The target is an AfsR/SARP family transcriptional regulator from Micromonosporaceae.

Target sequence (residues named without a prefix): MTVQFRVLGPPEVVRNGRVVPLGGPKQQALLALFLLRPNRFVAAGWLVDALWDARPPASAQTTLRTYVAGLRRAVEPQRSHREPARVLRSHPRGYELRVDADAVDADGVLGG

Starting antibody Fv (heavy chain H: and light chain L:, each numbered sequentially): VH: EVQLVESGGGLVKPGGSLKLSCAASGFTFSRYYMSWVRQTPEKRLEWVAMIYDDGSYKYYPDSVKGRFTISRDNAKNTLYLQMSSLRSEDTAMYYCARVDEEMTFDYWGQGTLVTVSS VL: DIQMTQSPASQSASLGESVTITCLASQTVDDAVAWYQQKPGKSPQLLIYAASHLYDGVPSRFSGSGSGTKFSFKISSLQAEDFVSYYCQQDLTAPFTFGGGTKLEIK

Structure prediction before any mutation:
């Protein structure tokens, strides 16, 4: 299974040559935030502040977990229910999006 | 059924070493993070070590850092804890635990007892 | 390190009653709190993750709530098997610390 990221215009996950739906604008923004720092730790607190312009609702952390679960389904649809993700990995206080060197299309701005 | 079976516990003198093993079955071991958690005689639960599915990250509390090493052999479905420079406060029941994507310990073994005594 | 202060240390209750156990975190742990049950002579078992989500197969009489620094765990309509020990844990950051435990006793 081949997963690619398109970064010109709204960010997209492309799996086996097909665009995978990501849901609404916040989920698309979450993917964009991870693609700003590929293969690096991204703090959950920073993601929350960025997604809600530093004015998060009380449910922001729970909503972030839901959005992360949605992205995980897009990039690893065959992963078991509780199995730790290998592409969008959990760390203490945050996450890491694993991006292979050629997983961004030719028009992407991401460095390897 | 998920099964985690610890072994290698026993009586050891202060300053000594001991290596614990945990045999895993009933799930794809190489896809899960794993952890060691201990329970003291006073019934306090203390996290001891965590290792990622591919071994890429290992975490320890300061109380054991430099003395304990977590490792895994995914070909053998086995988790290890190498303990050295053991102290009396390391006396505990040591549990092997599976770590899920929410960083919670969703399955635990039955434990192996380590006693550090003169 | 994040300290988890769990109260009460012990609680008596009768069958069919409800009980609430509290954990206070020394700094925010967002919603990253799990609750475990431990029967005598057995290892802990996960009941609740992310403060309020029931683990698979856990009866609905168990519930959790809270965010930030204050967390509650409730058992509704207590059954005989519920009179055991319970622990909270923060899993936001290492070291992943546990509360001191609560022993629930039948009265």
């Amino acid at each position: 299974m081949t997963v690619q990221f398109r970064v010109l215009g709204p960010p997209e996950v492309v799996r086996n040559g097909r665009v995978v739906p990501l849901g609404g604008p916040k989920q698309q923004a979450l993917l964009a935030l991870f693609l700003l720092r590929p293969n690096r730790f991204v703090a959950a607190g920073w993601l929350v502040d960025a997604l809600w312009d530093a004015r998060p609702p009380a449910s922001a952390q729970t909503t972030l977990r839901t959005y992360v679960a949605g992205l995980r389904r897009a990039v690893e649809p065959q992963r078991s229910h509780r199995e730790p993700a290998r592409v969008l990995r959990s760390h203490p206080r945050g996450y890491e999006l694993r991006v292979d060197a050629d997983a961004v299309d030719a028009d992407g701005v991401l460095g390897g | 059924e998920v099964q985690l079976v610890e072994s290698g516990g026993g009586l050891v003198k202060p300053g000594g070493s001991l290596k614990l093993s945990c045999a895993a079955s009933g799930f794809t071991f190489s896809r899960y993070y794993m952890s060691w958690v201990r329970q003291t005689p006073e019934k306090r639960l203390e996290w001891v070590a965590m290792i990622y599915d591919d071994g890429s990250y290992k975490y320890y509390p300061d109380s054991v850092k430099g003395r304990f090493t977590i490792s895994r052999d995914n070909a053998k479905n086995t988790l290890y804890l190498q303990m050295s420079s053991l102290r009396s406060e390391d006396t505990a029941m040591y549990y092997c635990a599976r770590v899920d994507e929410e960083m919670t310990f969703d399955y635990w073994g039955q434990g192996t007892l380590v006693t550090v005594s003169s | 390190d994040i300290q988890m202060t769990q109260s009460p240390a012990s609680q008596s209750a009768s069958l069919g009653e409800s009980v609430t156990i509290t954990c206070l975190a020394s700094q925010t742990v967002d919603d990253a709190v799990a609750w475990y049950q431990q029967k005598p002579g057995k290892s802990p078992q996960l009941l609740i993750y992310a403060a309020s989500h029931l683990y698979d197969g856990v009866p609905s009489r168990f519930s959790g709530s809270g965010s930030g620094t204050k967390f509650s765990f409730k058992i509704s309509s207590l059954q005989a098997e519920d009179f055991v020990s319970y622990y909270c844990q923060q899993d936001l950051t290492a070291p992943f610390t546990f509360g001191g435990g609560t022993k629930l006793e039948i009265k």

All structures and outcomes here are computed from a structural model, so they are plausible predictions that no measurement has confirmed.

The first variant, H:Y32R/L:Y55N/L:L92S, is predicted to impair binding relative to the start. In CDR-H1, H:Y32 lies against the target loop at R82, E83 and P84, while arginine keeps only E83 and brings a positive charge to an arginine-rich surface. L:N55 hydrogen-bonds to R82, but L:S92 gives up a backbone hydrogen bond and packing with R93. The starting design remains the current lead.

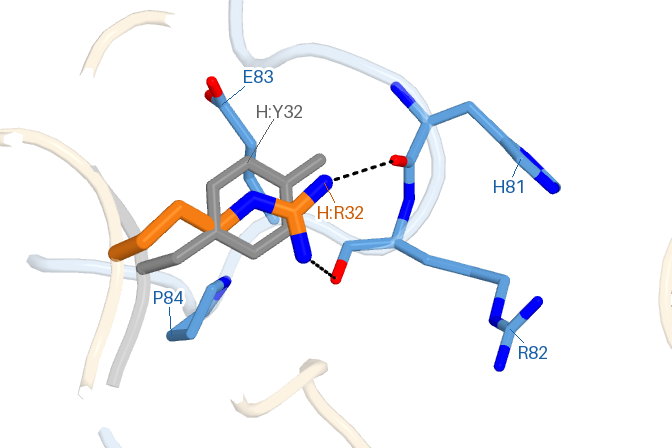
H:Y32R beside target R82, E83 and P84, with the old side chain in gray, the new one in orange and target residues in blue. Each close-up shows one of several predicted models, with close polar atoms joined by dashes; only those that persist from model to model count as bonds in the text.

H:R31F/H:D100E/L:Y49L also brings a predicted loss. Phenylalanine removes a positive charge near R86, but the neighboring bonds from H:S30 and H:D53 to R86 disappear too. R82 loses its salt bridge with H:D100 and its contacts with L:Y49 and H:Y32. Glutamate keeps the charge at H:100 yet finds no stable partner, suggesting that length matters there.

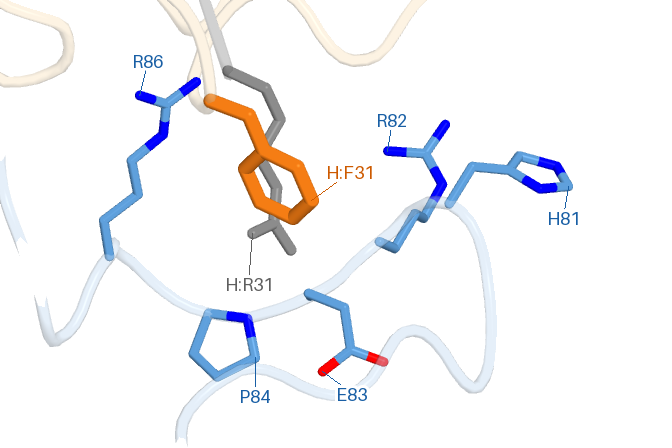
H:R31F with target E83, P84 and R86.

With L:D31G/L:A32D/L:L92F, predicted binding is essentially unchanged, and the current lead stays. Glycine gives up a hydrogen bond to T62 and a salt bridge to R65, both on a target helix. The new aspartate next door picks up R65, which may compensate. L:F92 preserves the backbone hydrogen bond to R93.

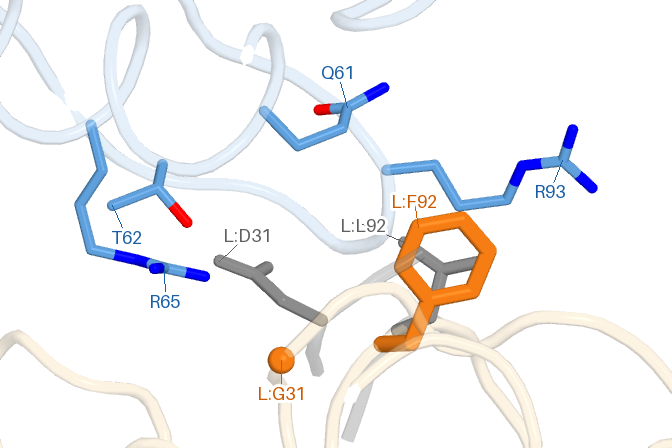
L:L92F and L:D31G with target T62, R65 and R93.

H:Y32W/H:E102D is predicted to improve binding and becomes the current lead. Tryptophan covers the same R82–P84 stretch as tyrosine, with a broader ring. In CDR-H3, the shorter acid keeps the salt bridge to R65 and adds one to R82, which also gains a hydrogen bond from L:Y49. A closer fit around R82 could explain the gain, though neither substitution can be credited alone.

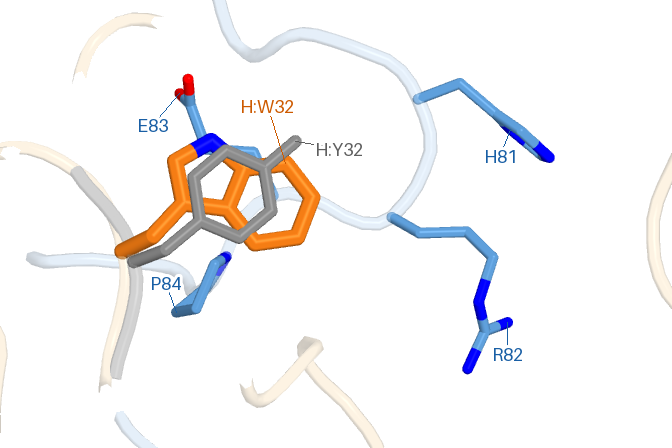
H:Y32W with target H81 through P84.

H:D53P/H:Y57W/H:E101S/L:Y49V gives a large predicted loss. Proline removes the salt bridges from CDR-H2 position H:53 to R86 and R89, while serine removes those from H:101 to R72 and R79, along with a backbone hydrogen bond to R82. The replaced tyrosines take with them hydrogen bonds to E96 and R82. With so much of the interface disturbed, no single cause stands out.

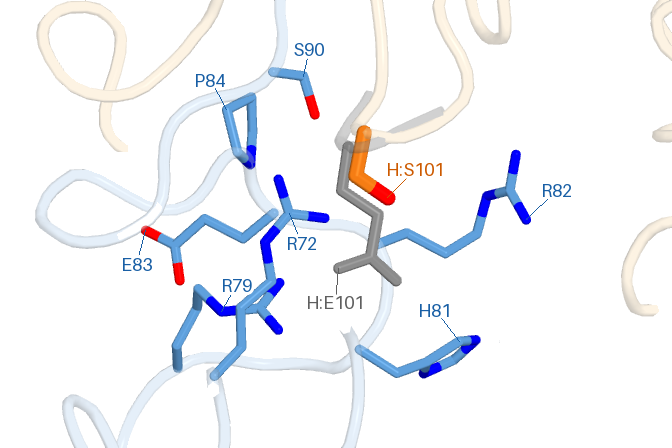
H:E101S with target R72, R79, R82 and S90.

Predicted binding is reduced by L:D31E/L:F96M. The local contacts do little to explain this: glutamate still reaches T62 and R65, and the phenylalanine only grazed P92 to begin with. The cost may be indirect, since H:E101 loses its bonds to R72 and S90, and H:S30 its bond to R86.

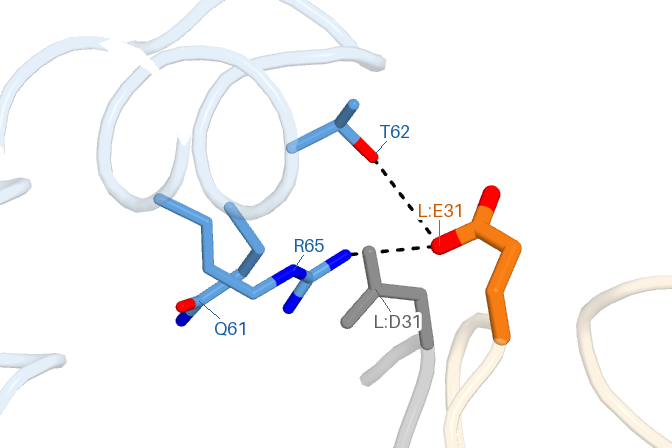
L:D31E with target Q61, T62 and R65.

H:Y33W/L:D31E/L:T93D yields a predicted gain, and all three substitutions carry forward. The larger ring at H:33 keeps P84 and extends to S90. In CDR-L3, aspartate turns a hydrogen bond with R93 into a salt bridge, a natural match for arginine. L:E31 holds T62 but not R65 here, and H:E101 shifts from R79 toward P84 and A85. Having appeared in both a loss and a gain, L:D31E may simply be a passenger.

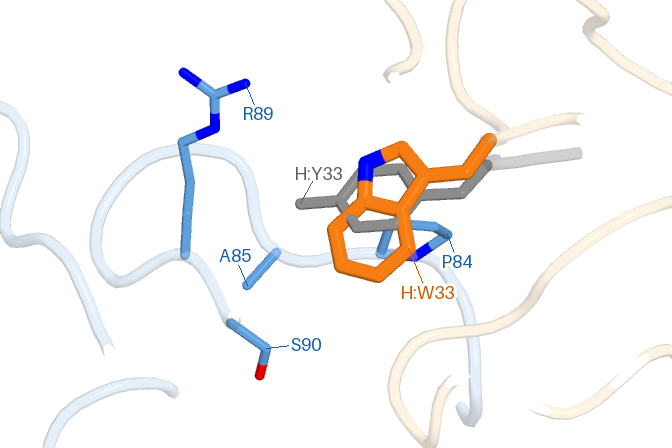
H:Y33W with target P84, A85, R89 and S90.

H:D53Y/L:E31L/L:D93A is predicted to impair binding. Tyrosine settles against P84, A85 and R86 and makes new hydrogen bonds, but cannot keep the salt bridge to R86. Likewise, alanine still touches R93 without pairing with its charge, and leucine touches T62 without a hydrogen bond. Neutral contacts appear to be a poor exchange for this set of acids.

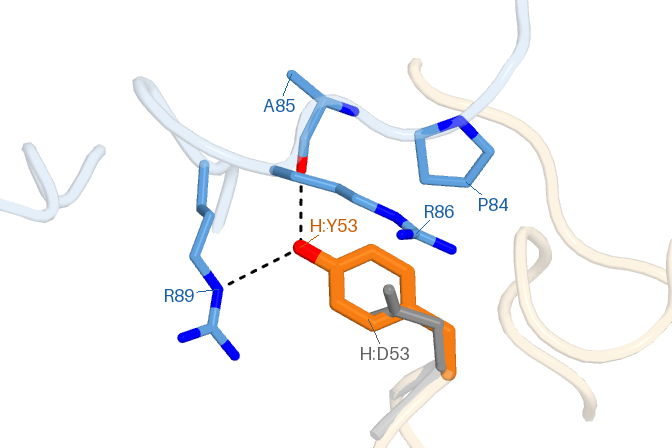
H:D53Y with target P84, A85, R86 and R89.

For H:R31K/H:D100W/H:T104Q/L:Y55E, predicted binding is sharply reduced. R82 loses its salt bridges to H:D100 and H:D102 and its hydrogen bond to H:T104. Tryptophan still rests against it and L:E55 offers a new salt bridge, but these apparently cannot replace the CDR-H3 network. Lysine at H:31 also fails to keep arginine's salt bridge with E83.

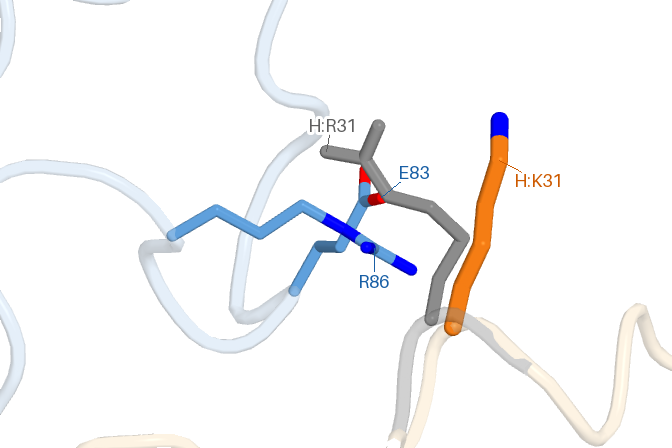
H:R31K with target E83 and R86.

H:W32Y/H:W33Y/H:D102E restores three starting residues, at a predicted loss. The smaller rings let go of R82 and S90 respectively, and glutamate at H:102 makes no lasting contact where aspartate bridged R65 and R82. This supports the tryptophans and the shorter acid as a group, without separating their contributions.

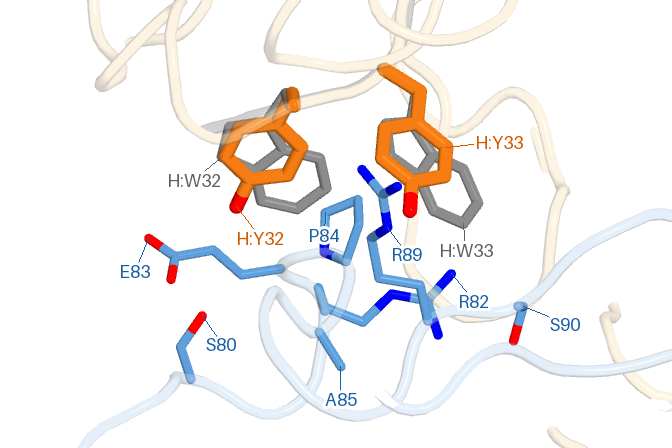
H:W32Y and H:W33Y with target R82, E83, P84 and S90.

H:R31W/H:W32K is predicted to impair binding severely. In the current lead, H:R31 pairs with E83 and H:W32 covers R82 through P84. The variant cannot be placed reliably on the target, so its contacts are unknown. As with H:Y32R, exchanging a ring for a positive charge beside R82 is a plausible problem.

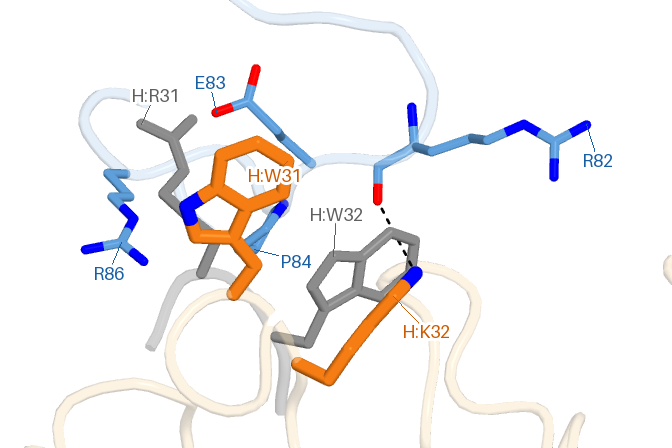
H:R31W and H:W32K with target R82, E83, P84 and R86.

Another large predicted loss comes with H:Y52N/H:D53G/H:E101L/L:D93S. These substitutions remove the tyrosine that hydrogen-bonds to S90 and H91, together with the acids facing R86, R72 and R93. Again the modelled complex is too uncertain to show what the replacements do, and none can be singled out.

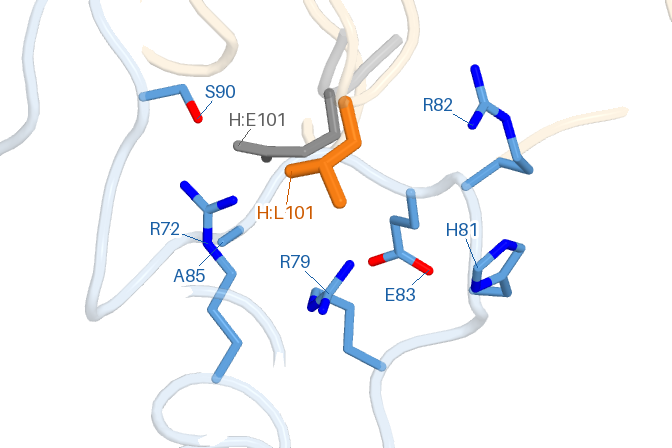
H:E101L with target R72, R82, A85 and S90.

H:R31I/H:Y52F/L:D93E greatly reduces predicted binding. Phenylalanine still lies against R89 and H91, but without the hydroxyl it cannot hydrogen-bond to H91 or the S90 backbone. Isoleucine stays in contact with E83 but forfeits the salt bridge. Since L:E93 keeps its pairing with R93, the missing heavy-chain polar bonds are the likelier explanation.

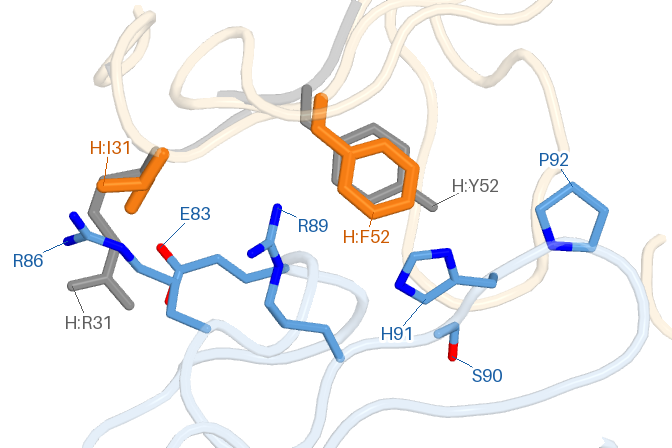
H:Y52F and H:R31I with target E83, R86, R89, S90 and H91.

With H:G55S/H:E101I/H:M103F/L:D91V, predicted binding is improved, making this the current lead. Isoleucine gives up the salt bridge to R72, yet keeps the backbone hydrogen bond to R82 and nestles among R72, R82, P84 and A85. Charge therefore seems dispensable at H:101. Phenylalanine meets S90, H91 and P92 as methionine did, perhaps more snugly with its rigid ring. H:S55 and L:V91 make no consistent target contact, and the gain cannot be assigned to one substitution.

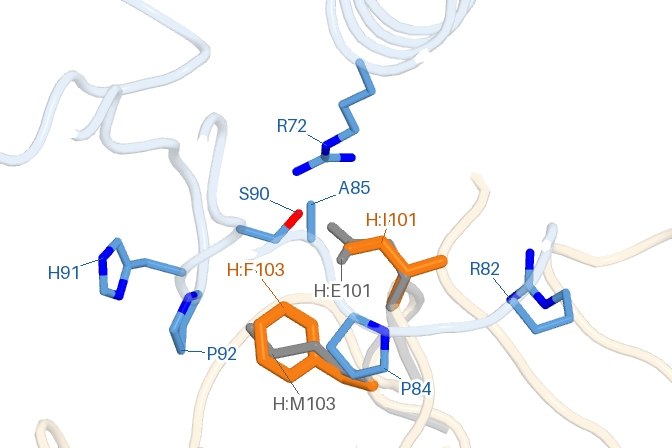
H:E101I and H:M103F with target R72, R82, P84, A85 and S90 through P92.

H:D54E/H:Y57P/L:F96W leaves predicted binding about the same and is not carried forward. Glutamate keeps the salt bridge to R98 but drops R89, and proline keeps contact with H91 but drops the hydrogen bond to E96. Tryptophan makes fuller contact with P92 than phenylalanine did, which may offset those losses.

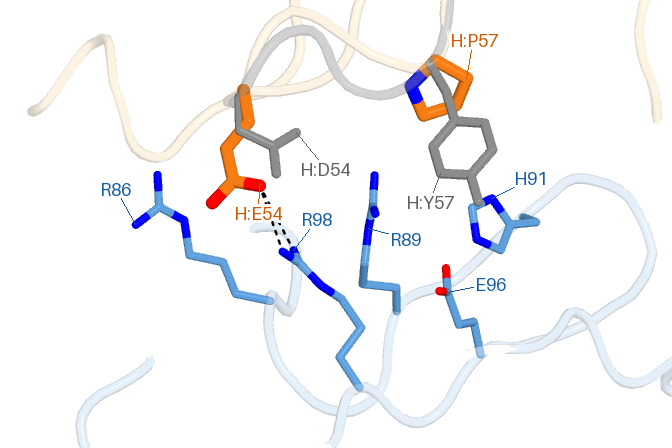
H:Y57P and H:D54E with target R89, H91, E96 and R98.

H:Y57I/H:D100Y/L:Y49K/L:L92P produces a steep predicted loss. Tyrosine at H:100 touches R82 without a salt bridge, and lysine at L:49 abandons both H81 and R82. L:D56 gains a salt bridge to R82, evidently without making up the difference. Isoleucine at H:57 loses E96 and only brushes H91, while L:P92 retains leucine's contacts with R93. The disrupted setting of R82 is again a likely contributor.

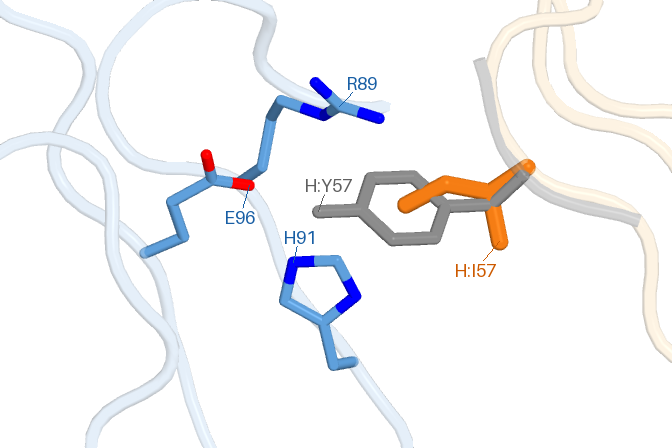
H:Y57I with target R89, H91 and E96.

The best design overall combines H:Y32W/H:Y33W/H:G55S/H:E101I/H:E102D/H:M103F with L:D31E/L:D91V/L:T93D. Its predicted binding is greatly improved over the start, and its interface is modelled with confidence.

Final sequence: VH: EVQLVESGGGLVKPGGSLKLSCAASGFTFSRWWMSWVRQTPEKRLEWVAMIYDDSSYKYYPDSVKGRFTISRDNAKNTLYLQMSSLRSEDTAMYYCARVDIDFTFDYWGQGTLVTVSS VL: DIQMTQSPASQSASLGESVTITCLASQTVDEAVAWYQQKPGKSPQLLIYAASHLYDGVPSRFSGSGSGTKFSFKISSLQAEDFVSYYCQQVLDAPFTFGGGTKLEIK

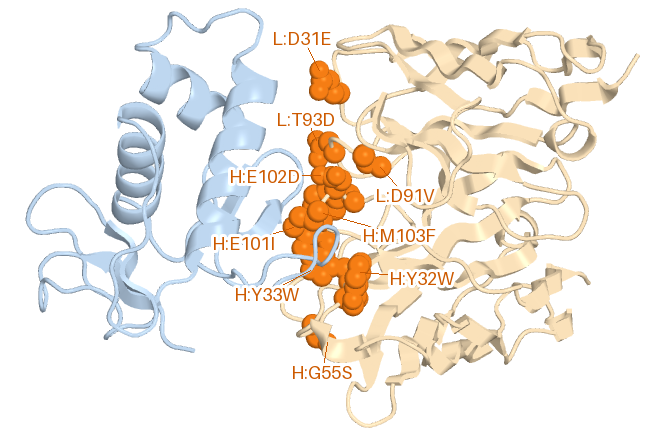
The whole final complex, with the target in pale blue, the binder in pale orange and side chains that differ from the start as orange spheres.

The predictions favor a binder that meets this target's loop arginines with well-placed acids and covers the neighboring surface with rings. R82 is central, held by aspartates at H:100 and H:102 and flanked by H:W32 and L:Y49. Further acids pair H:53 with R86, H:54 with R89 and R98, L:93 with R93, and L:31 with the helix residue R65. Around P84 and S90 through P92, the favored residues are tryptophan at H:33, phenylalanine at H:103 and tyrosine, with its hydroxyl, at H:52. H:101 can be hydrophobic, as isoleucine is, with its backbone bond to R82 intact.

Because the substitutions come in groups, the lessons for single positions remain inferences. The predictions argue against positive charges at H:32 or L:49, longer or aromatic side chains at H:100, and removal of the acids at H:53 and L:93. They also favor keeping H:R31 beside E83, since every variant that replaces it shows a predicted loss.